The target is a SWIM-type domain-containing protein from Thermofilaceae, or possibly one domain of it.

Target sequence: MDEIARKAREVLRGNPPPELESLALAYRQLRSEFPGKSESWFYRAVYRALAGVETLREGHWLVKGFPELGDSRPFYNVWLAGGRYKCDCFYHAHGYSRERGICTHIAAVMLWRRQTRLSEFSPSGRQ

The starting binder has 64 residues, with two helices joined by a loop: VSSLSDLSQEMKALNEFAWRKFEEYRAAQGRPEPTVSDEDMLDYTEFWAKNHARITAEFKRLRA

This is the structural model for those sequences.
Amino acid sequence: MDEIARKAREVLRGNPPPELESLALAYRQLRSEFPGKSESWFYRAVYRALAGVETLREGHWLVKGFPELGDSRPFYNVWLAGGRYKCDCFYHAHGYSRERGICTHIAAVMLWRRQTRLSEFSPSGRQ
Amino acid sequence: VSSLSDLSQEMKALNEFAWRKFEEYRAAQGRPEPTVSDEDMLDYTEFWAKNHARITAEFKRLRA
Repeated sequence: MDEIARKAREVLRGNPPPELESLALAYRQLRSEFPGKSESWFYRAVYRALAGVETLREGHWLVKGFPELGDSRPFYNVWLAGGRYKCDCFYHAHGYSRERGICTHIAAVMLWRRQTRLSEFSPSGRQ
Repeated sequence: VSSLSDLSQEMKALNEFAWRKFEEYRAAQGRPEPTVSDEDMLDYTEFWAKNHARITAEFKRLRA
């Protein structure tokens, strides 16, 4: 089991090490927003947020592809347009499909952005 | 050496290479140089989706 997989499971289990407390909080927030998504879906999102998100420019992120998560491309583009996240992971169907339809690449960007903001206010959370 | 830094640099280098291929594609069609507008991003992501295997293989060959 690789280190990233272990860390992702610690986050999902609700027993994160101190350096992952912000990501665990971001995960709990995301889970409450998308309660119909599976454990596997959240695992993949957290995995990507740990190891595969880079900011290219404001409103545009690269998300690394991981063959072990079923990815066929070395990276995916995620960007904001008109206040909505878009992703190129499915050529036409996923980036444009619905108001609440997101892929794990988009979810990873949301988690990554939230953990960054949560860390800026407090590593232990803000009251 | 930082493995996250190395991963980030390679992914960014591949993205830059892919964008340059997209620029060549647009120029071959006689179209204006692409920007980061939403319209051009949709065009780029379609290009990337259709061509990622070829582009990645070429990138790796040039770096071998």

The site spans target strands carrying E54, L62, F75 and W79, and neighboring loops carrying P74 and Y91. Every structure and outcome here is computed, by comparing modelled interfaces, and none is measured. Each variant makes substitutions in the parent sequence, the best binder so far.

The first variant, L14D with K50Q, gives a predicted loss. The model cannot place it reliably, so only the old contacts offer clues. Binder L14 lies against target P74 and F75, a nonpolar patch that probably suits aspartate poorly, while binder K50 only grazes the target.

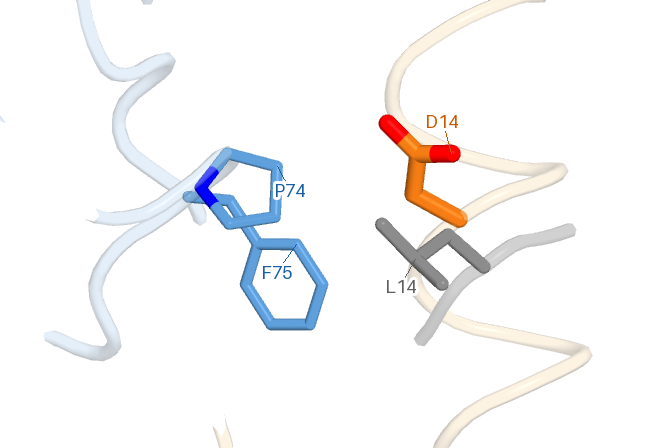
L14D beside target P74 and F75, with the old side chain gray, the new one orange and target residues blue. In every panel, a dashed line is a polar contact in that particular model; only those that persist from model to model count as bonds in the text.

K12R with D38W is predicted to destabilize the complex, and its pose is uncertain. Arginine could preserve binder K12's salt bridge to target E54. Tryptophan, however, lacks the carboxylate with which binder D38 pairs with target K86 and hydrogen-bonds to target W79.

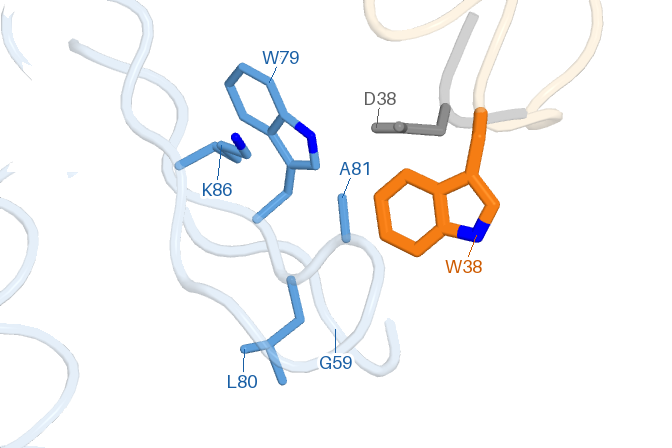
D38W with target W79, A81 and K86.

Combining L7G, N15D and M41V brings a large predicted loss and no dependable pose. The original residues touch target K64, L62/F75 and H60/W79, respectively. Glycine may weaken the first helix, aspartate puts charge beside nonpolar groups, and valine has less reach than methionine.

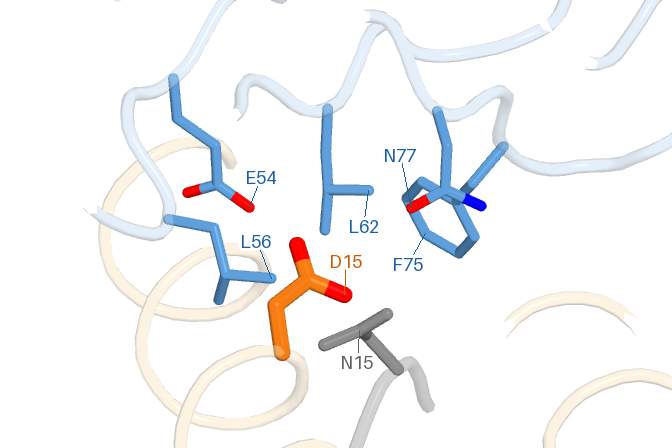
N15D with target L56, L62 and F75.

With N15Q, A49G and H52Y, the binder is far more likely to bind, by the model. The longer Q15 keeps target L62 and F75 and adds L56. Where histidine touched target R73, Y52 covers S72, R73 and P74 and hydrogen-bonds to S72. These additions plausibly outweigh the contacts lost between binder position 49 and target Y91, and binder L7 and target K64. All three substitutions enter the parent sequence.

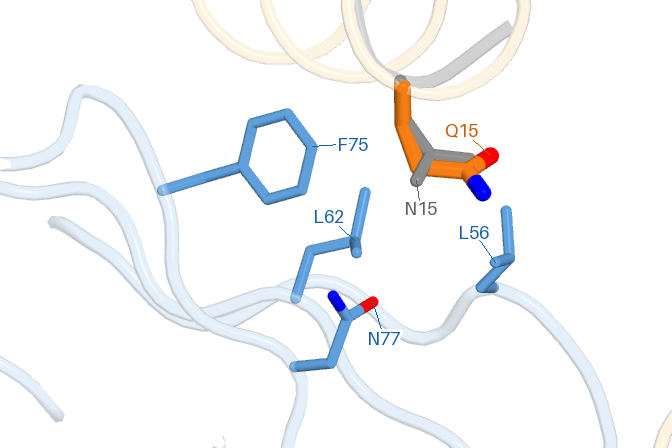
N15Q with target L56, L62 and F75.

L4W, M11D, L42I and Y44M are predicted to destabilize the complex greatly. The pose shifts, and although binder W4 reaches target L23 and W112, the binder's polar links to target E54 break. Binder D11 forms a salt bridge with target K64 but leaves L62, while I42 and M44 hardly reach target W79 and N77. New contacts apparently do not repay the lost ones.

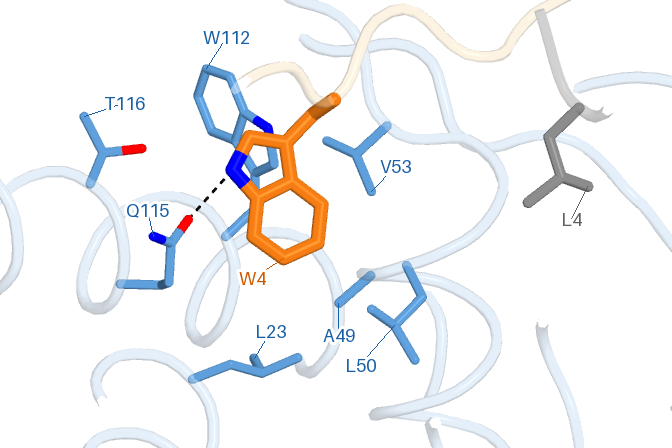
L4W with target L23, L50 and W112, the old binder laid onto the new pose.

A large predicted loss follows D38S, L42I and W48F, with a shift in pose. Binder S38 still hydrogen-bonds to target W79 but cannot form the K86 salt bridge, and I42 moves off W79 to target Y91. Binder F48, lacking tryptophan's ring NH, loses the hydrogen bond to target F75's backbone, along with the contact to P74.

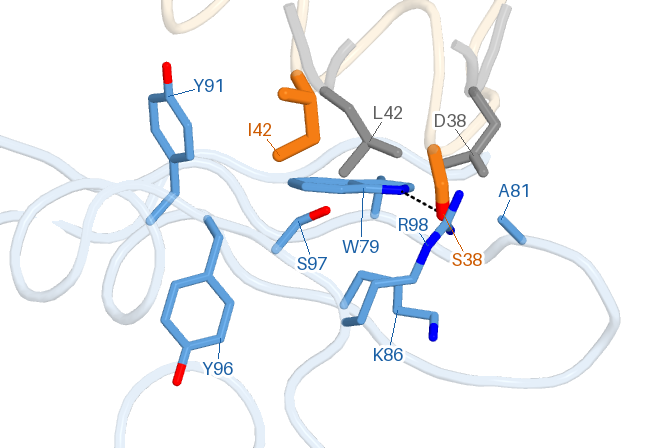
D38S and L42I with target W79, K86 and Y91.

Q15L, T45D, E46S and K50R make binding far less likely, by the model, which settles on no pose. Binder T45 sits against target W79 and D88, so aspartate there may be repelled by D88. Serine may also be too short to keep binder E46's hydrogen bond to target Y91.

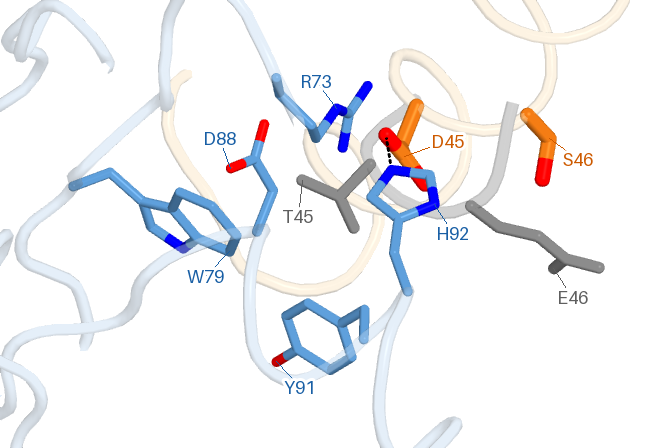
T45D and E46S with target W79, D88 and Y91.

T45A with A53K yields a predicted gain, and both are carried forward. Binder A45 touches target W79 and D88 just as threonine did, and position 53 has no stable contact before or after, so the contacts leave the gain unexplained. Alanine may fit more easily, and it generally favors helices.

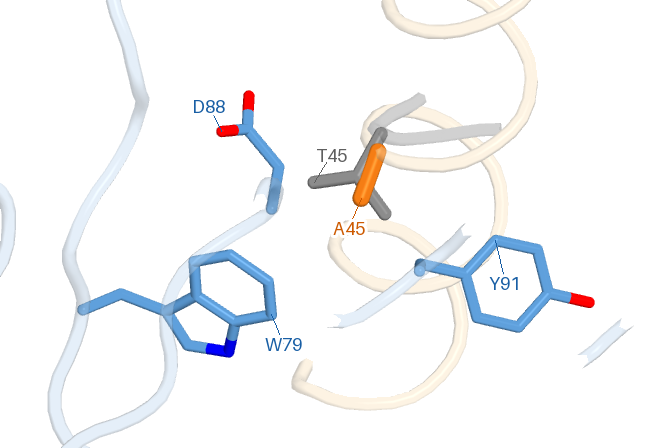
T45A with target W79, D88 and Y91.

For L42A, A45V and T56V, the predicted loss is large. Binder V45 adds target N77 and V56 settles against target P74, but A42 no longer reaches target W79. Binder D38, though unchanged, loses its links to target W79 and K86, perhaps because valine at 45 holds the helix away.

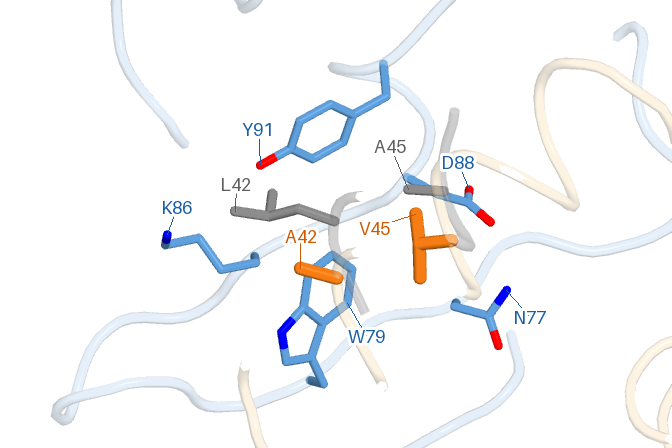
A45V and L42A with target N77, W79 and D88.

V36F, D38E and A45L are predicted to destabilize the complex severely. Binder F36 only brushes target R57, and E38 keeps none of aspartate's contacts despite having the same charge. Binder L45 trades target D88 for N77, while binder M41 and L42 lift off target W79, again suggesting little room at 45.

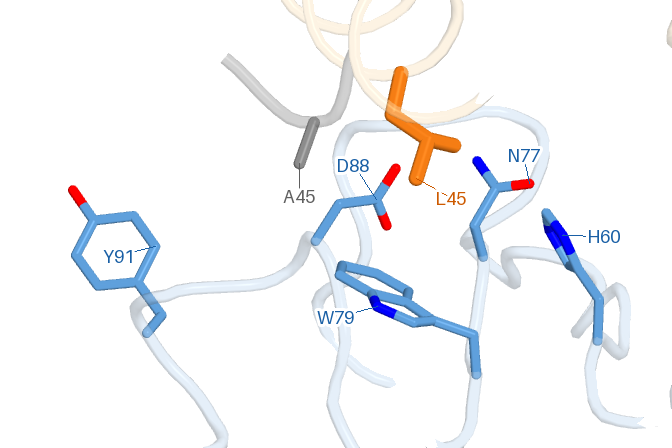
A45L with target N77, W79 and D88.

The pair D38Y and Y44M is less likely to bind, by the model. Binder Y38 retains target A81 but loses the W79 hydrogen bond and K86 salt bridge, and M44 scarcely meets target N77. Either weakening could account for the result.

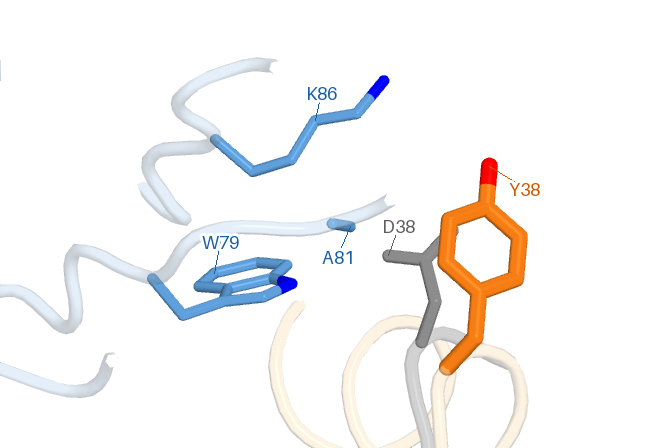
D38Y with target W79, A81 and K86.

S8Y, M11G, K12A and Q15I produce a large predicted loss, with no trustworthy placement. In the parent sequence, S8 and K12 make polar bonds to target E54, while M11 and Q15 share target L62 and F75. Replacing them together probably removes much of the first helix's grip.

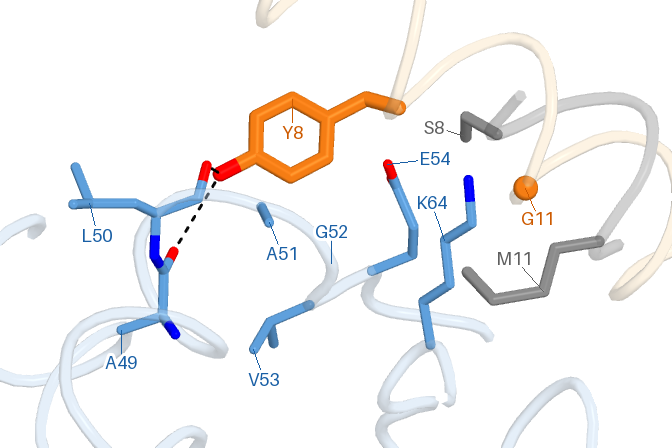
S8Y and M11G with target G52, E54 and K64.

Together, S8N, Q9A, E33L and V36D are predicted to stabilize the complex, and all four join the parent sequence. Binder N8 keeps serine's hydrogen bond to target E54, and positions 9 and 33 stay clear of the target. Binder D36 rests on target R57 as valine did. Their opposite charges may help, but no salt bridge appears and the contacts do not explain the gain.

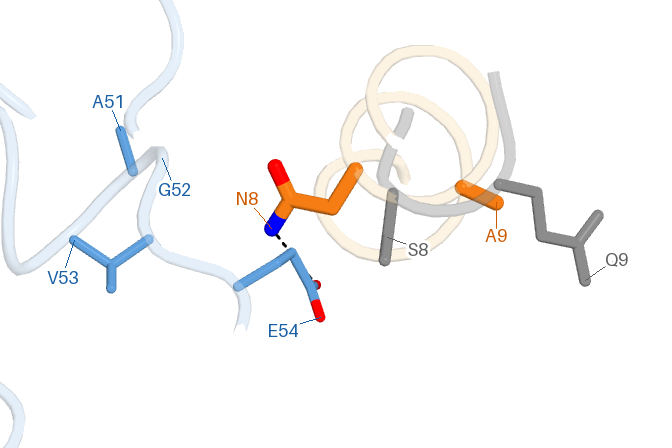
S8N and Q9A with target A51, G52 and E54.

The model finds L4W, A18D, E46Y and W48D far less likely to bind and offers no firm pose. Binder W48 covers target P74 and F75 and hydrogen-bonds to the F75 backbone. Aspartate can replace neither role, making it a plausible culprit, especially with binder D18 adding another charge near F75.

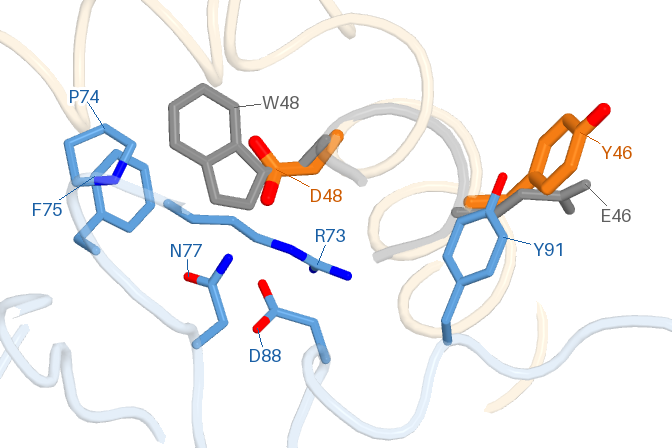
W48D and E46Y with target P74, F75 and Y91, the variant laid onto the earlier design's pose.

L14E, M41R, L42M and A45R carry a large predicted loss, and the pose is unresolved. Glutamate would put charge against target P74 and F75. Arginines at binder 41 and 45 would crowd long, charged side chains around target W79, a cost that nearby target D88 apparently does not offset.

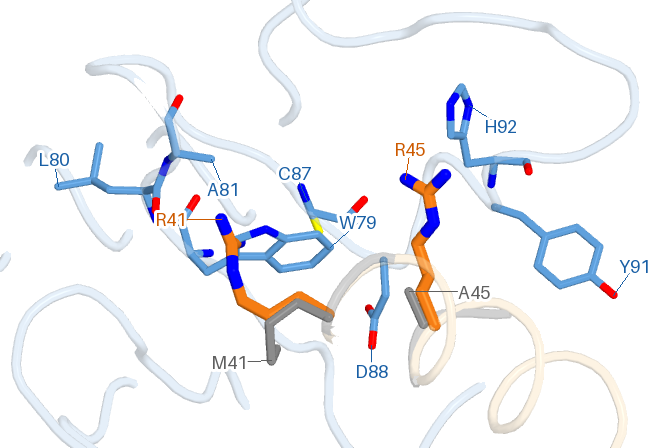
A45R and M41R with target W79, D88 and Y91, the variant laid onto the earlier design's pose.

Q15N, D38P, L42K and E46D amount to a predicted loss. The shorter binder N15 gives up target L56, and P38 keeps only target A81. Binder K42 leaves target W79 for Y91, which binder D46 now just skims. Several anchors weaken at once, so none can be singled out.

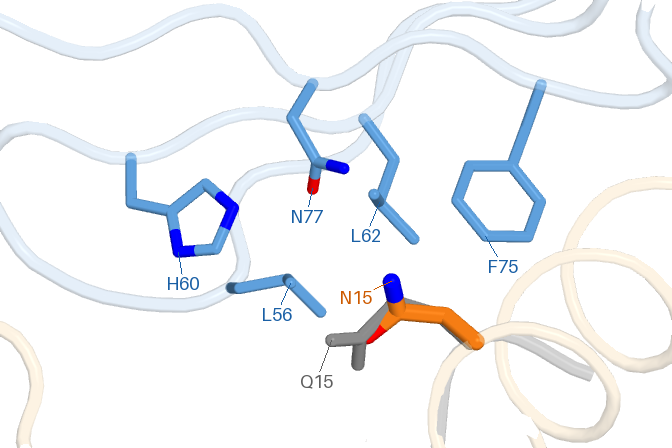
Q15N with target L56, L62 and F75.

With N8L, L14M, D36S and K50L, predicted binding is essentially unchanged, and the parent sequence stays. Binder M14 preserves the contacts with target P74 and F75, and S36 remains on target R57. Binder L8 exchanges the hydrogen bond to target E54 for contact with G52. In possible compensation, binder K12 regains its E54 salt bridge and L50 reaches target A93.

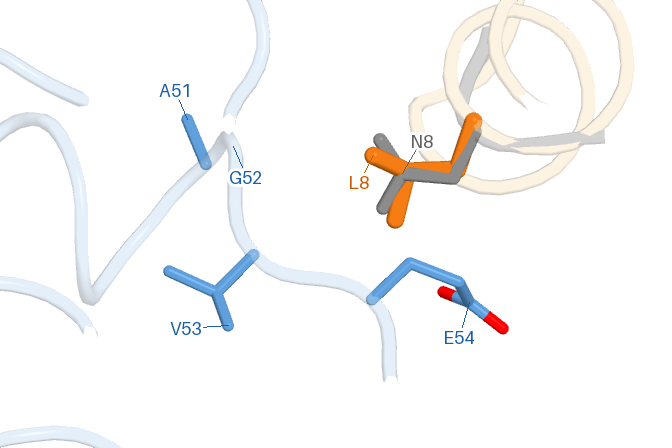
N8L with target G52 and E54.

N8S with Y52G is predicted to destabilize the complex sharply. Binder S8 contacts target E54 just as asparagine did, whereas G52 loses all of tyrosine's contacts with target S72, R73 and P74. The missing ring and its hydrogen bond are therefore the likelier cause.

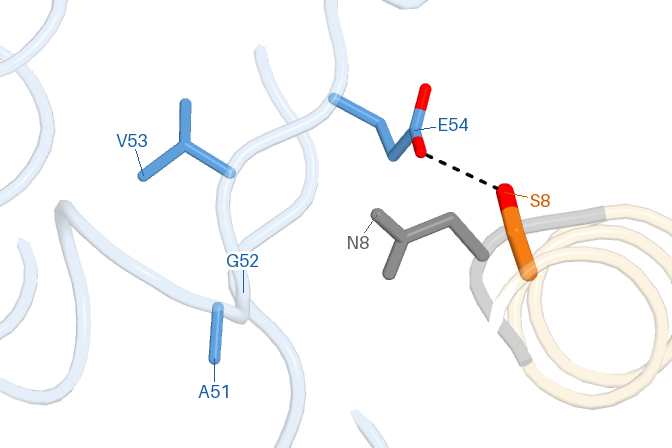
N8S with target G52 and E54.

The best design overall carries S8N, Q9A, N15Q, E33L, V36D, T45A, A49G, H52Y and A53K. It has a confidently modelled interface and a large predicted gain over the start.

Final sequence: VSSLSDLNAEMKALQEFAWRKFEEYRAAQGRPLPTDSDEDMLDYAEFWGKNYKRITAEFKRLRA

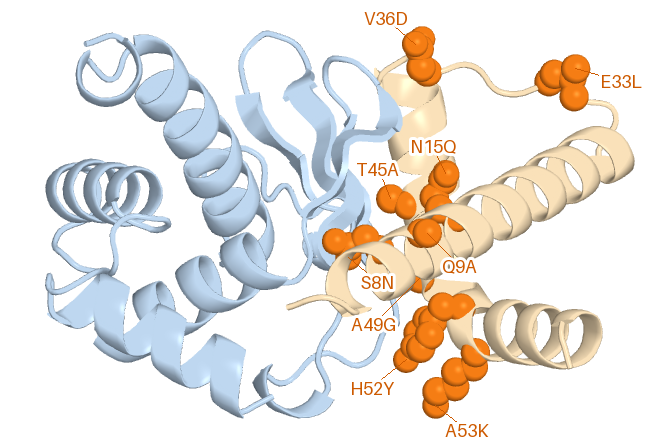
The final complex, with the target pale blue, the binder pale orange and side chains that differ from the start as orange spheres.

Substitutions always came in groups, so each position's preference is an inference. Along the first helix, the predictions favor methionine at binder 11 and glutamine at 15 over target L62 and F75, with leucine or methionine at 14 against target P74 and F75. Small polar residues at binder 8 and lysine at 12 suit target E54, though the hydrogen bond from 8 appears dispensable.

Along the second helix, they favor aspartate at binder 38 for target W79 and K86, with methionine at 41, leucine at 42 and a small alanine at 45 around W79. Binder Y44 and E46 cover target N77 and Y91. Tryptophan at binder 48 and tyrosine at 52 combine aromatic packing with hydrogen bonds along target S72 to F75.

The predictions weigh against acidic residues at binder 11, 14 or 15, bulk or charge at 45, replacing D38 even with glutamate, and giving up the ring hydrogen bonds of W48 or Y52.